Designing an antibody Fv against an ester cyclase

The target is an ester cyclase from a Chloroflexota bacterium.

Target sequence: MSAEENAALVRRYFAECVARLGGPDRDRALALADELLTDDFVMFYNNDTDEEAGHGRTHHKAFLVTHARNFPDDHWTVEALVAEGDTVACRWRIQSKHARTGSSIDVRAADFFRVRDGRLAELRRFLDFKGLDQQKVRPRT

Starting Fv, numbered sequentially along each chain: VH: DVQLKQSGSSLVQPSQSLSVTCTVSGFSMERSSFHWVRQSPGKGLEWLGVIESVGTPHYNAAFISRLSITKDNSKSQVFFKMNSLQARDTAIYYCARSLNYFDVDEGMSYWGQGTSVTVSS VL: DIQVTQTPSSLSASLGGKVTITCKTSQDIEIFLAWYQHKPGKGPRLLIHYTSILQPGIPSRFSGSGSGRDYSFSISNLEPEDIATYYCLQLDSDPTFGGGTKLEIK

Predicted starting complex, target first:
Amino acid sequence: MSAEENAALVRRYFAECVARLGGPDRDRALALADELLTDDFVMFYNNDTDEEAGHGRTHHKAFLVTHARNFPDDHWTVEALVAEGDTVACRWRIQSKHARTGSSIDVRAADFFRVRDGRLAELRRFLDFKGLDQQKVRPRT
Amino acid sequence: DVQLKQSGSSLVQPSQSLSVTCTVSGFSMERSSFHWVRQSPGKGLEWLGVIESVGTPHYNAAFISRLSITKDNSKSQVFFKMNSLQARDTAIYYCARSLNYFDVDEGMSYWGQGTSVTVSS
Amino acid sequence: DIQVTQTPSSLSASLGGKVTITCKTSQDIEIFLAWYQHKPGKGPRLLIHYTSILQPGIPSRFSGSGSGRDYSFSISNLEPEDIATYYCLQLDSDPTFGGGTKLEIK
């Protein structure tokens, strides 16, 4: 697939899958994940080892459901995106409010996707966990 | 390789305190939550509490008045303290690690060897 | 408070057979249930997270399913090393273990 087609795939992932999980189109967004992701899709944070990574499309869908539950009114912005070959890199911003604590978050991260056979096969995400943790307050009861 | 090594077995007098140290190697403390779980003789597993990566503890309501979970990231250590022990608190106490990604807990996949605690009567 | 009822409390089964353990919860916990194996002298072992996701290194003869308030865990082709106590754990709120199921193989 062309770099342009790969870029479009990543834009659909954010706009039609991730961004729609907190609203009335949730089931449709989860079904779209089956079209956009390979069965063996894998997600890494920062310096995650293979053992620490989130393996499988089913796991990634569970991750997305959990995130949307904790941040039901999130606002995702893709601020920059570049594609070359099978790699798509983007910088994004999320603004949201934690459902249980009411704490606001406003963070940026960088994602590197690998495309295989017209589907997203890998996501490597670079995120400042210390900054994120300092913004959030999680209820303890 | 990831390891959680707990301090050794204890014999505790009634009404005294238990302290257990869990020493961690092989991974970053920043992305880890540490849980404490016990198993009483002839009984099942019981979740006691957690300390989150940011250092905020959360306790099982049944134990909240007598638990303290803290950590020292520079030493890669997690500290469990329980006050006012009675005979019913005789158990094996475990520390366990879970990864936490963007407020998503991935399950307690790494466990310490357990600390056997006997409360004499 | 989410109550978890795990049944049966004990099982006896033959090598090569299949067993099923169930957990019922007092409220809908969606996907937030895990299954653990616990053998004497060892720490618990996470087998399945998010209801059905098999952990790395766990044989495919272990499986989990369910939704809402009703969850099942199965072991097929039972082997001698499967002698253990099995626990579900709800994770929708403060974690709560089921009462456990002691599995023996005759």
């Amino acid at each position: 697939m062309s770099a342009e087609e790969n870029a479009a795939l990543v834009r659909r992932y954010f706009a039609e899958c991730v961004a729609r999980l907190g609203g009335p189109d949730r089931d449709r967004a989860l079904a779209l994940a089956d079209e956009l992701l390979t069965d063996d899709f894998v997600m890494f944070y920062n310096n995650d080892t293979d053992e620490e990574a989130g393996h499988g499309r089913t796991h990634h869908k569970a991750f997305l459901v959990t995130h949307a539950r904790n941040f039901p009114d999130d606002h995702w912005t893709v601020e920059a995106l570049v594609a070359e070959g099978d790699t798509v890199a983007c910088r994004w911003r999320i603004q949201s409010k934690h459902a249980r604590t009411g704490s606001s978050i406003d963070v940026r991260a960088a994602d590197f996707f690998r495309v295989r056979d017209g589907r997203l096969a890998e996501l490597r995400r670079f995120l400042d966990f210390k900054g994120l943790d300092q913004q959030k307050v999680r209820p303890r009861t | 390789d990831v390891q959680l090594k707990q301090s050794g077995s204890s014999l505790v007098q009634p009404s005294q305190s238990l302290s257990v140290t869990c020493t961690v190697s092989g991974f970053s403390m920043e992305r880890s939550s540490f849980h404490w779980v016990r198993q009483s003789p002839g009984k099942g597993l019981e979740w006691l509490g957690v300390i989150e990566s940011v250092g905020t503890p959360h306790y099982n309501a049944a134990f909240i008045s007598r638990l303290s979970i803290t950590k020292d990231n520079s030493k890669s250590q997690v500290f469990f303290k329980m006050n006012s022990l009675q005979a019913r608190d005789t158990a094996i106490y475990y520390c366990a690690r879970s990864l936490n990604y963007f407020d998503v807990d991935e399950g307690m996949s790494y466990w310490g060897q357990g600390t056997s605690v006997t409360v004499s009567s | 408070d989410i109550q978890v009822t795990q049944t049966p409390s004990s099982l006896s089964a033959s090598l090569g057979g299949k067993v099923t353990i169930t957990c019922k919860t007092s409220q809908d916990i969606e996907i937030f249930l895990a299954w653990y194996q616990h053998k004497p002298g060892k720490g618990p072992r996470l087998l399945i997270h998010y209801t059905s996701i098999l952990q790395p290194g766990i044989p495919s003869r272990f499986s989990g399913s369910g939704s809402g308030r009703d969850y099942s865990f199965s072991i097929s082709n039972l082997e001698p090393e499967d002698i253990a106590t099995y626990y579900c754990l709800q994770l929708d709120s403060d974690p709560t273990f089921g009462g456990g199921t002691k599995l023996e193989i005759k």

All structures and binding changes here are computed predictions, not measurements.

1. Problem: Is heavy-chain T56S + light-chain I31M predicted to improve the fit with the target? Solution: No, predicted binding worsens. Light-chain Ile31 in CDR-L1 rests against target Ala62, whereas the more flexible methionine finds no stable partner. Heavy-chain position 56 in CDR-H2 makes no lasting contact either way. The pose moves, and heavy-chain Arg97 loses its salt bridge to target Glu52.

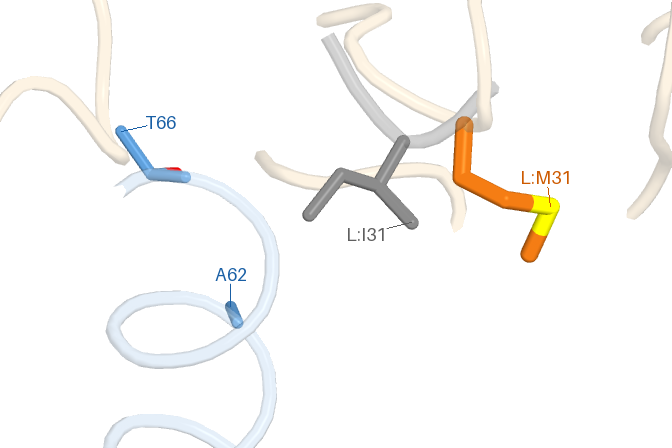
Light-chain I31M near target Ala62 and Thr66, with the old side chain gray, the new one orange and target residues blue. These views use one predicted model apiece and draw its polar contacts as dashes; some don't hold up in repeat predictions, and the text doesn't count them.

2. Problem: Does light-chain F32Y hurt or help predicted binding? Solution: It helps. This CDR-L1 ring still lies against target Thr66 and Arg69, and now also hydrogen-bonds to Thr66. The added hydroxyl probably suits these polar neighbours. This variant becomes the best design so far.

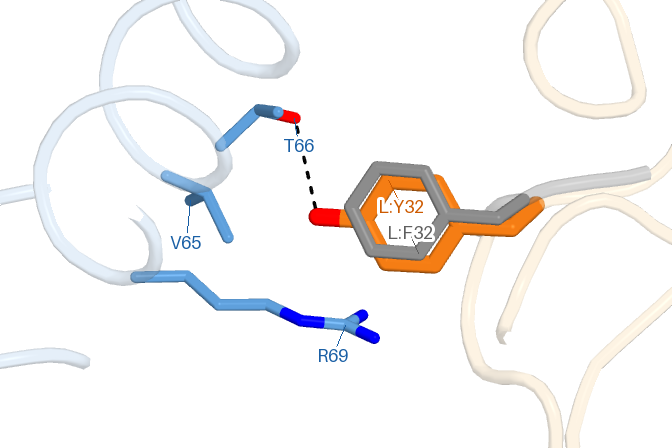
Light-chain F32Y with target Val65, Thr66 and Arg69.

3. Problem: Which way does heavy-chain Y101F + V104L shift affinity? Solution: Downward, the prediction says. In CDR-H3, Phe101 touches more target residues but gives up tyrosine's hydrogen bonds to target Asp48 and the Glu52 backbone. Leu104 trades target His67 for His59 and Ala62, and the pose changes. Either substitution could be responsible, and neither is kept.

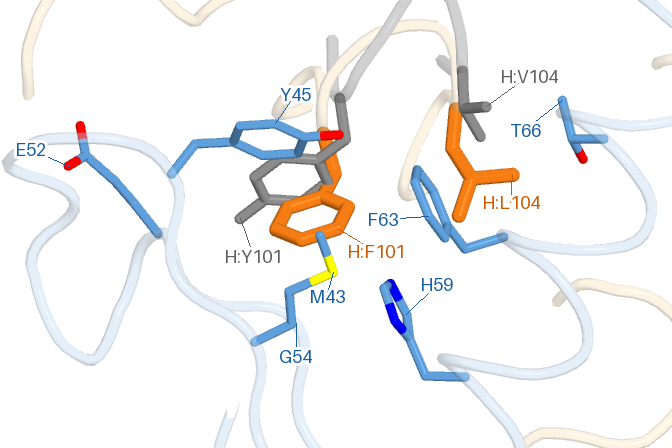
Heavy-chain Y101F + V104L among target Tyr45, His59, Phe63 and Thr66.

4. Problem: Is the modelled effect of heavy-chain H58Y + Y101L enhancing, neutral or detrimental? Solution: Enhancing. In CDR-H2, His58 only grazes target Arg100, while Tyr58 packs against it. Leu101 keeps contact with target Tyr45 and Phe63 without tyrosine's hydrogen bonds, so those bonds seem dispensable. The credit cannot be divided, and both substitutions carry forward.

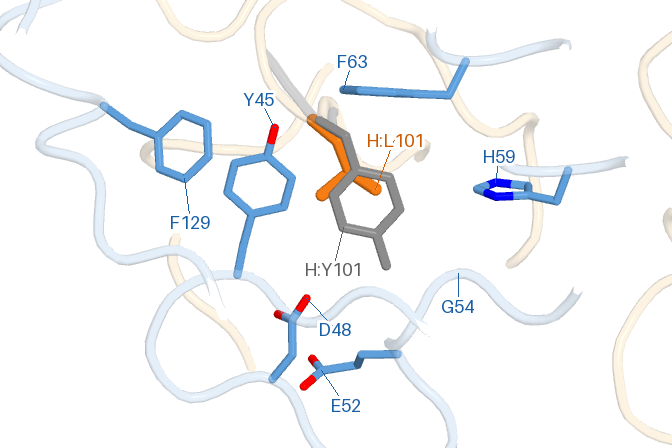
Heavy-chain Y101L near target Tyr45, Asp48, Glu52 and Phe63.

5. Problem: Does binding get worse or better with heavy-chain L99M + light-chain D92G? Solution: Much worse, by prediction. Light-chain Asp92 in CDR-L3 holds target Arg69 through a salt bridge and a backbone hydrogen bond, and glycine loses both. Heavy-chain Met99 in CDR-H3 merely brushes target Glu52, as leucine does. The lost charge pair is the likelier cause, though it is not tested alone.

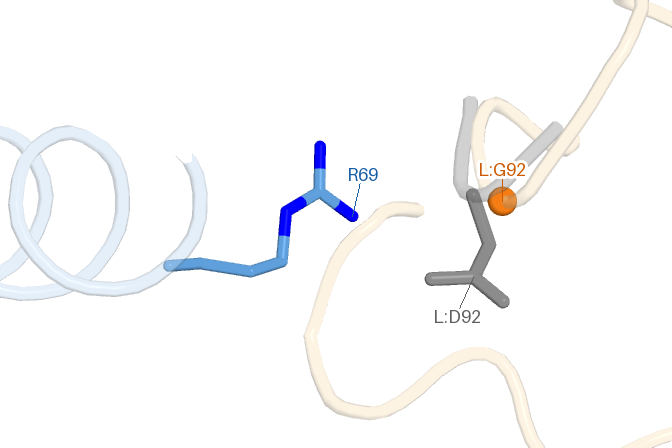
Light-chain D92G beside target Arg69.

6. Problem: Is heavy-chain L99G expected to increase affinity? Solution: No, a large decrease is expected. Losing a faint contact with target Glu52 hardly explains this. Glycine may loosen CDR-H3, with effects farther away: heavy-chain Ser53, Val54 and Tyr58 all lose target contacts. Leucine stays.

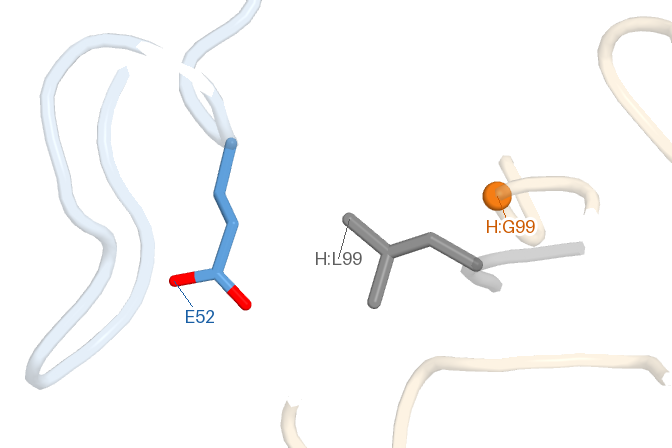
Heavy-chain L99G beside target Glu52.

7. Problem: Does heavy-chain L101N improve the modelled interface? Solution: Yes, predicted binding improves. Asparagine keeps the contact with target Tyr45 and drops the one with Phe63, so the contacts alone do not explain the gain. A small polar amide may sit more comfortably near the target's tyrosine hydroxyl and Asp48. Asn101 joins the best design so far.

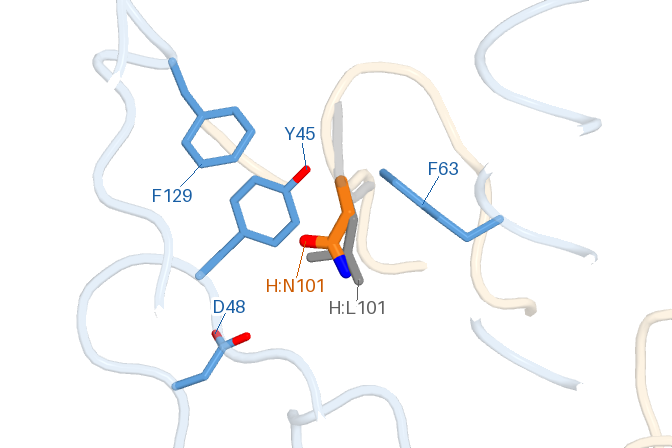
Heavy-chain L101N with target Tyr45, Asp48, Phe63 and Phe129.

8. Problem: Say whether heavy-chain V54D + light-chain D92Y hurts or helps. Solution: It hurts predicted binding badly. In CDR-H2, heavy-chain Val54 touches target Asp133 and Val137, while aspartate keeps only Asp133, a like charge. Light-chain Tyr92 abandons the salt bridge with target Arg69 and meets Arg100 instead. The pose shifts and CDR-H3 loses several contacts. Neither substitution is retained.

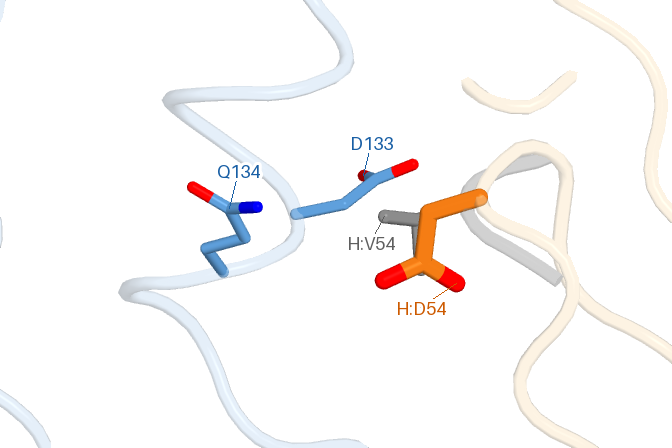
Heavy-chain V54D near target Asp133 and Gln134, with the old binder laid onto the new pose.

9. Problem: In which direction does heavy-chain V54D + light-chain D94S move affinity? Solution: Upward; predicted affinity rises. In a shifted pose, heavy-chain Asp54 still neighbours target Asp133 but also reaches Lys130 and Gln134. Light-chain Ser94 in CDR-L3 hydrogen-bonds to the backbone of target Arg140, where aspartate has no steady partner. Both carry forward. Since Asp54 is accommodated here, D92Y becomes the likelier culprit in variant 8.

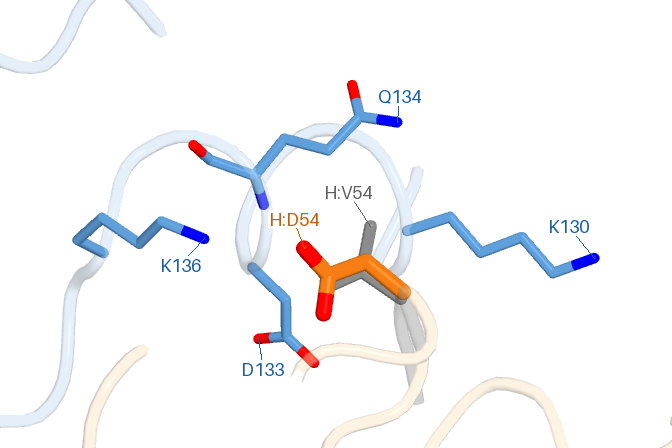
Heavy-chain V54D with target Lys130, Asp133 and Gln134, the old binder laid onto the new pose.

10. Problem: Would you class heavy-chain D103F as enhancing, neutral or detrimental? Solution: Strongly detrimental, as modelled. Asp103 in CDR-H3 hydrogen-bonds to target His67 and Asn70 and touches Phe71 and Val137. Phenylalanine still packs against His67 and Phe71, but only its backbone bonds to Asn70. This site appears to need a compact hydrogen-bond acceptor, and Asp103 stays.

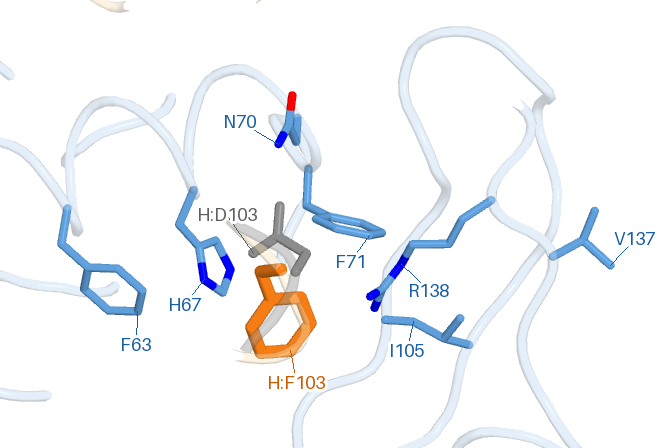
Heavy-chain D103F among target His67, Asn70, Phe71 and Val137.

11. Problem: Can you tell whether binding gets worse or better with heavy-chain D54S? Solution: Far worse, the prediction suggests. Serine removes the like-charge pairing with target Asp133 but loses Lys130 and Gln134, and heavy-chain Glu52 loses its salt bridge to target Arg138. Aspartate's reach, and perhaps its attraction to the lysine, seem to outweigh the repulsion.

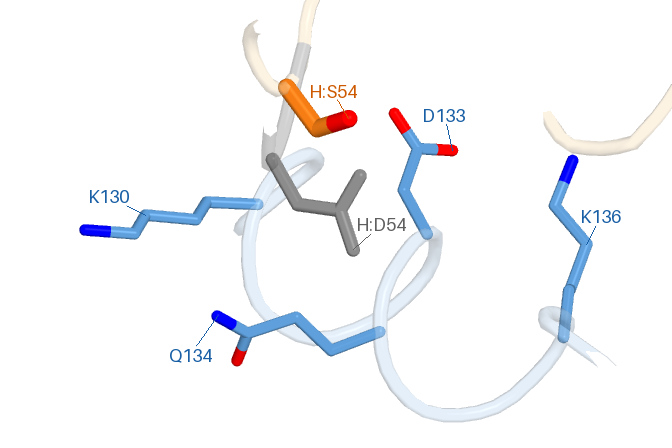
Heavy-chain D54S near target Lys130, Asp133 and Gln134.

12. Problem: Should we expect heavy-chain R31F + D103A to raise affinity? Solution: No, a steep drop is expected. The variant yields no reliable pose, so its contacts cannot be read. Arg31 in CDR-H1 otherwise forms a salt bridge with target Asp48, bonds to the Glu52 backbone and lies against Tyr45 and Phe129. Removing both its charge and the hydrogen bonds of heavy-chain Asp103 plausibly costs two anchors at once.

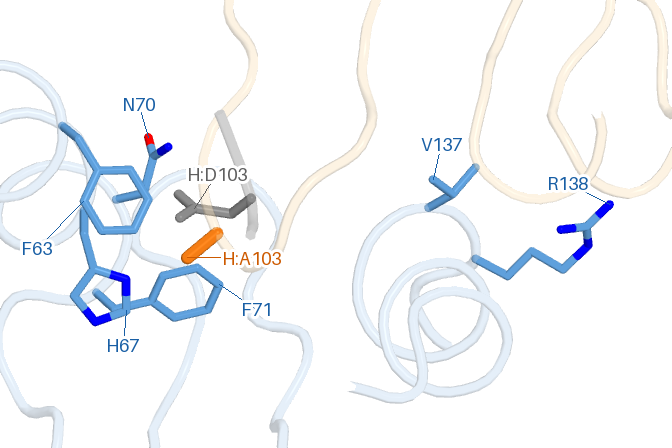
Heavy-chain D103A with target His67, Asn70, Phe71 and Val137.

13. Problem: Does heavy-chain R97N + V104T improve complementarity? Solution: No, predicted binding weakens. In CDR-H3, Asn97 loses arginine's salt bridge to target Glu52. Thr104 keeps target Phe63 and Thr66 but loses His67, and brings a hydroxyl to an aromatic patch. Either change may contribute, and both are discarded.

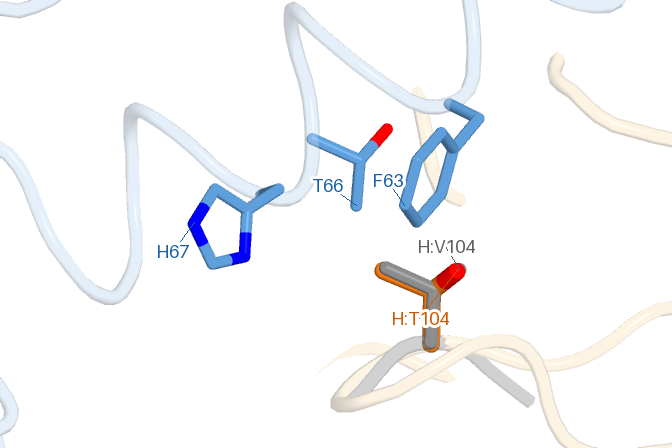
Heavy-chain V104T against target Phe63, Thr66 and His67.

14. Problem: Does heavy-chain E52D help or hurt? Solution: Neither; predicted binding is about the same. The shorter CDR-H2 acid keeps both salt bridges, to target Arg138 and Arg140, and remains near Asp133. Flexible arginines can probably adjust to either length. Glu52 stays.

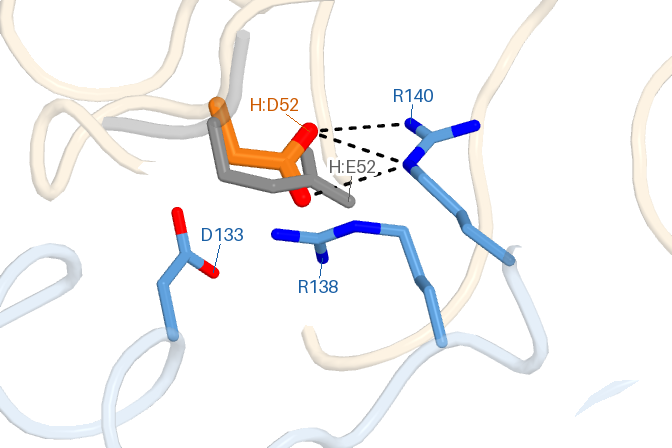
Heavy-chain E52D with target Asp133, Arg138 and Arg140.

15. Problem: Predict how light-chain S93D shifts affinity. Solution: In neither direction; predicted affinity is essentially unchanged. Ser93 in CDR-L3 skims target Pro139 and Arg140, whereas aspartate packs against Pro139 and Thr141 and hydrogen-bonds to Thr141 and the Arg140 backbone. Bonds to this possibly mobile chain end may be worth little. Ser93 stays.

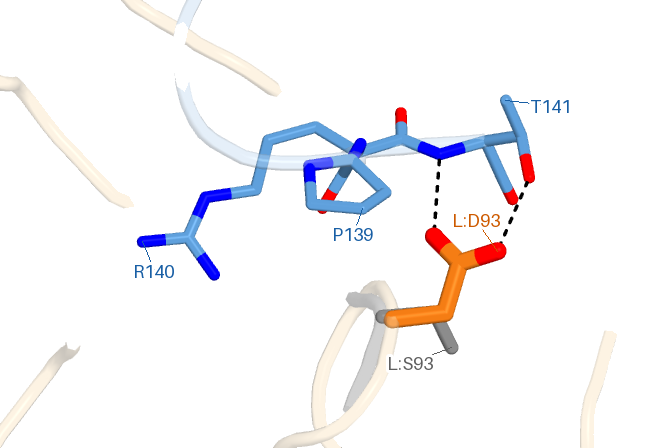
Light-chain S93D beside target Pro139, Arg140 and Thr141.

The best design overall is variant 9, carrying heavy-chain V54D + H58Y + Y101N and light-chain F32Y + D94S. It is predicted to bind far better than the starting Fv, with a confidently modelled interface.

Final sequence: VH: DVQLKQSGSSLVQPSQSLSVTCTVSGFSMERSSFHWVRQSPGKGLEWLGVIESDGTPYYNAAFISRLSITKDNSKSQVFFKMNSLQARDTAIYYCARSLNNFDVDEGMSYWGQGTSVTVSS VL: DIQVTQTPSSLSASLGGKVTITCKTSQDIEIYLAWYQHKPGKGPRLLIHYTSILQPGIPSRFSGSGSGRDYSFSISNLEPEDIATYYCLQLDSSPTFGGGTKLEIK

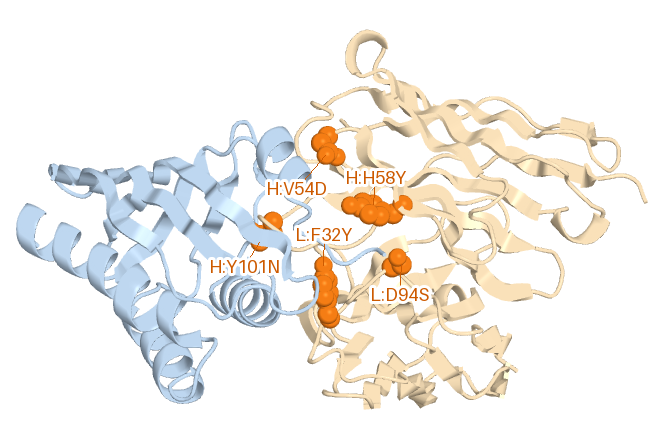
The final complex, with the target pale blue, the binder pale orange and side chains that differ from the start as orange spheres.

What does this target want? The predictions favor a CDR-H3 that mixes hydrophobic packing with compact polar side chains. Heavy-chain Phe102, never varied, nestles among target Phe63, His67, Ile105, Val107, Leu127 and Leu132, with heavy-chain Val104 alongside. Heavy-chain Asn101 hydrogen-bonds to target Tyr45 in the final model, and heavy-chain Asp103 to target His67 and Asn70.

Around this core, they favor paired charges: heavy-chain Arg31 and Arg97 facing target Asp48 and Glu52, either acid at heavy-chain 52 facing target Arg138 and Arg140, and light-chain Asp92 facing target Arg69 and Arg100. They also favor heavy-chain Asp54 near target Lys130 and light-chain Tyr32 against target Thr66. Heavy-chain Tyr58 and light-chain Ser94 both end up at target Arg140, though neither is tested alone.

They disfavor glycine at heavy-chain 99, serine at heavy-chain 54, hydrophobic replacements for heavy-chain Asp103, and variants that remove the charge from heavy-chain Arg31, heavy-chain Arg97 or light-chain Asp92. Extra contacts alone do not assure better predicted binding.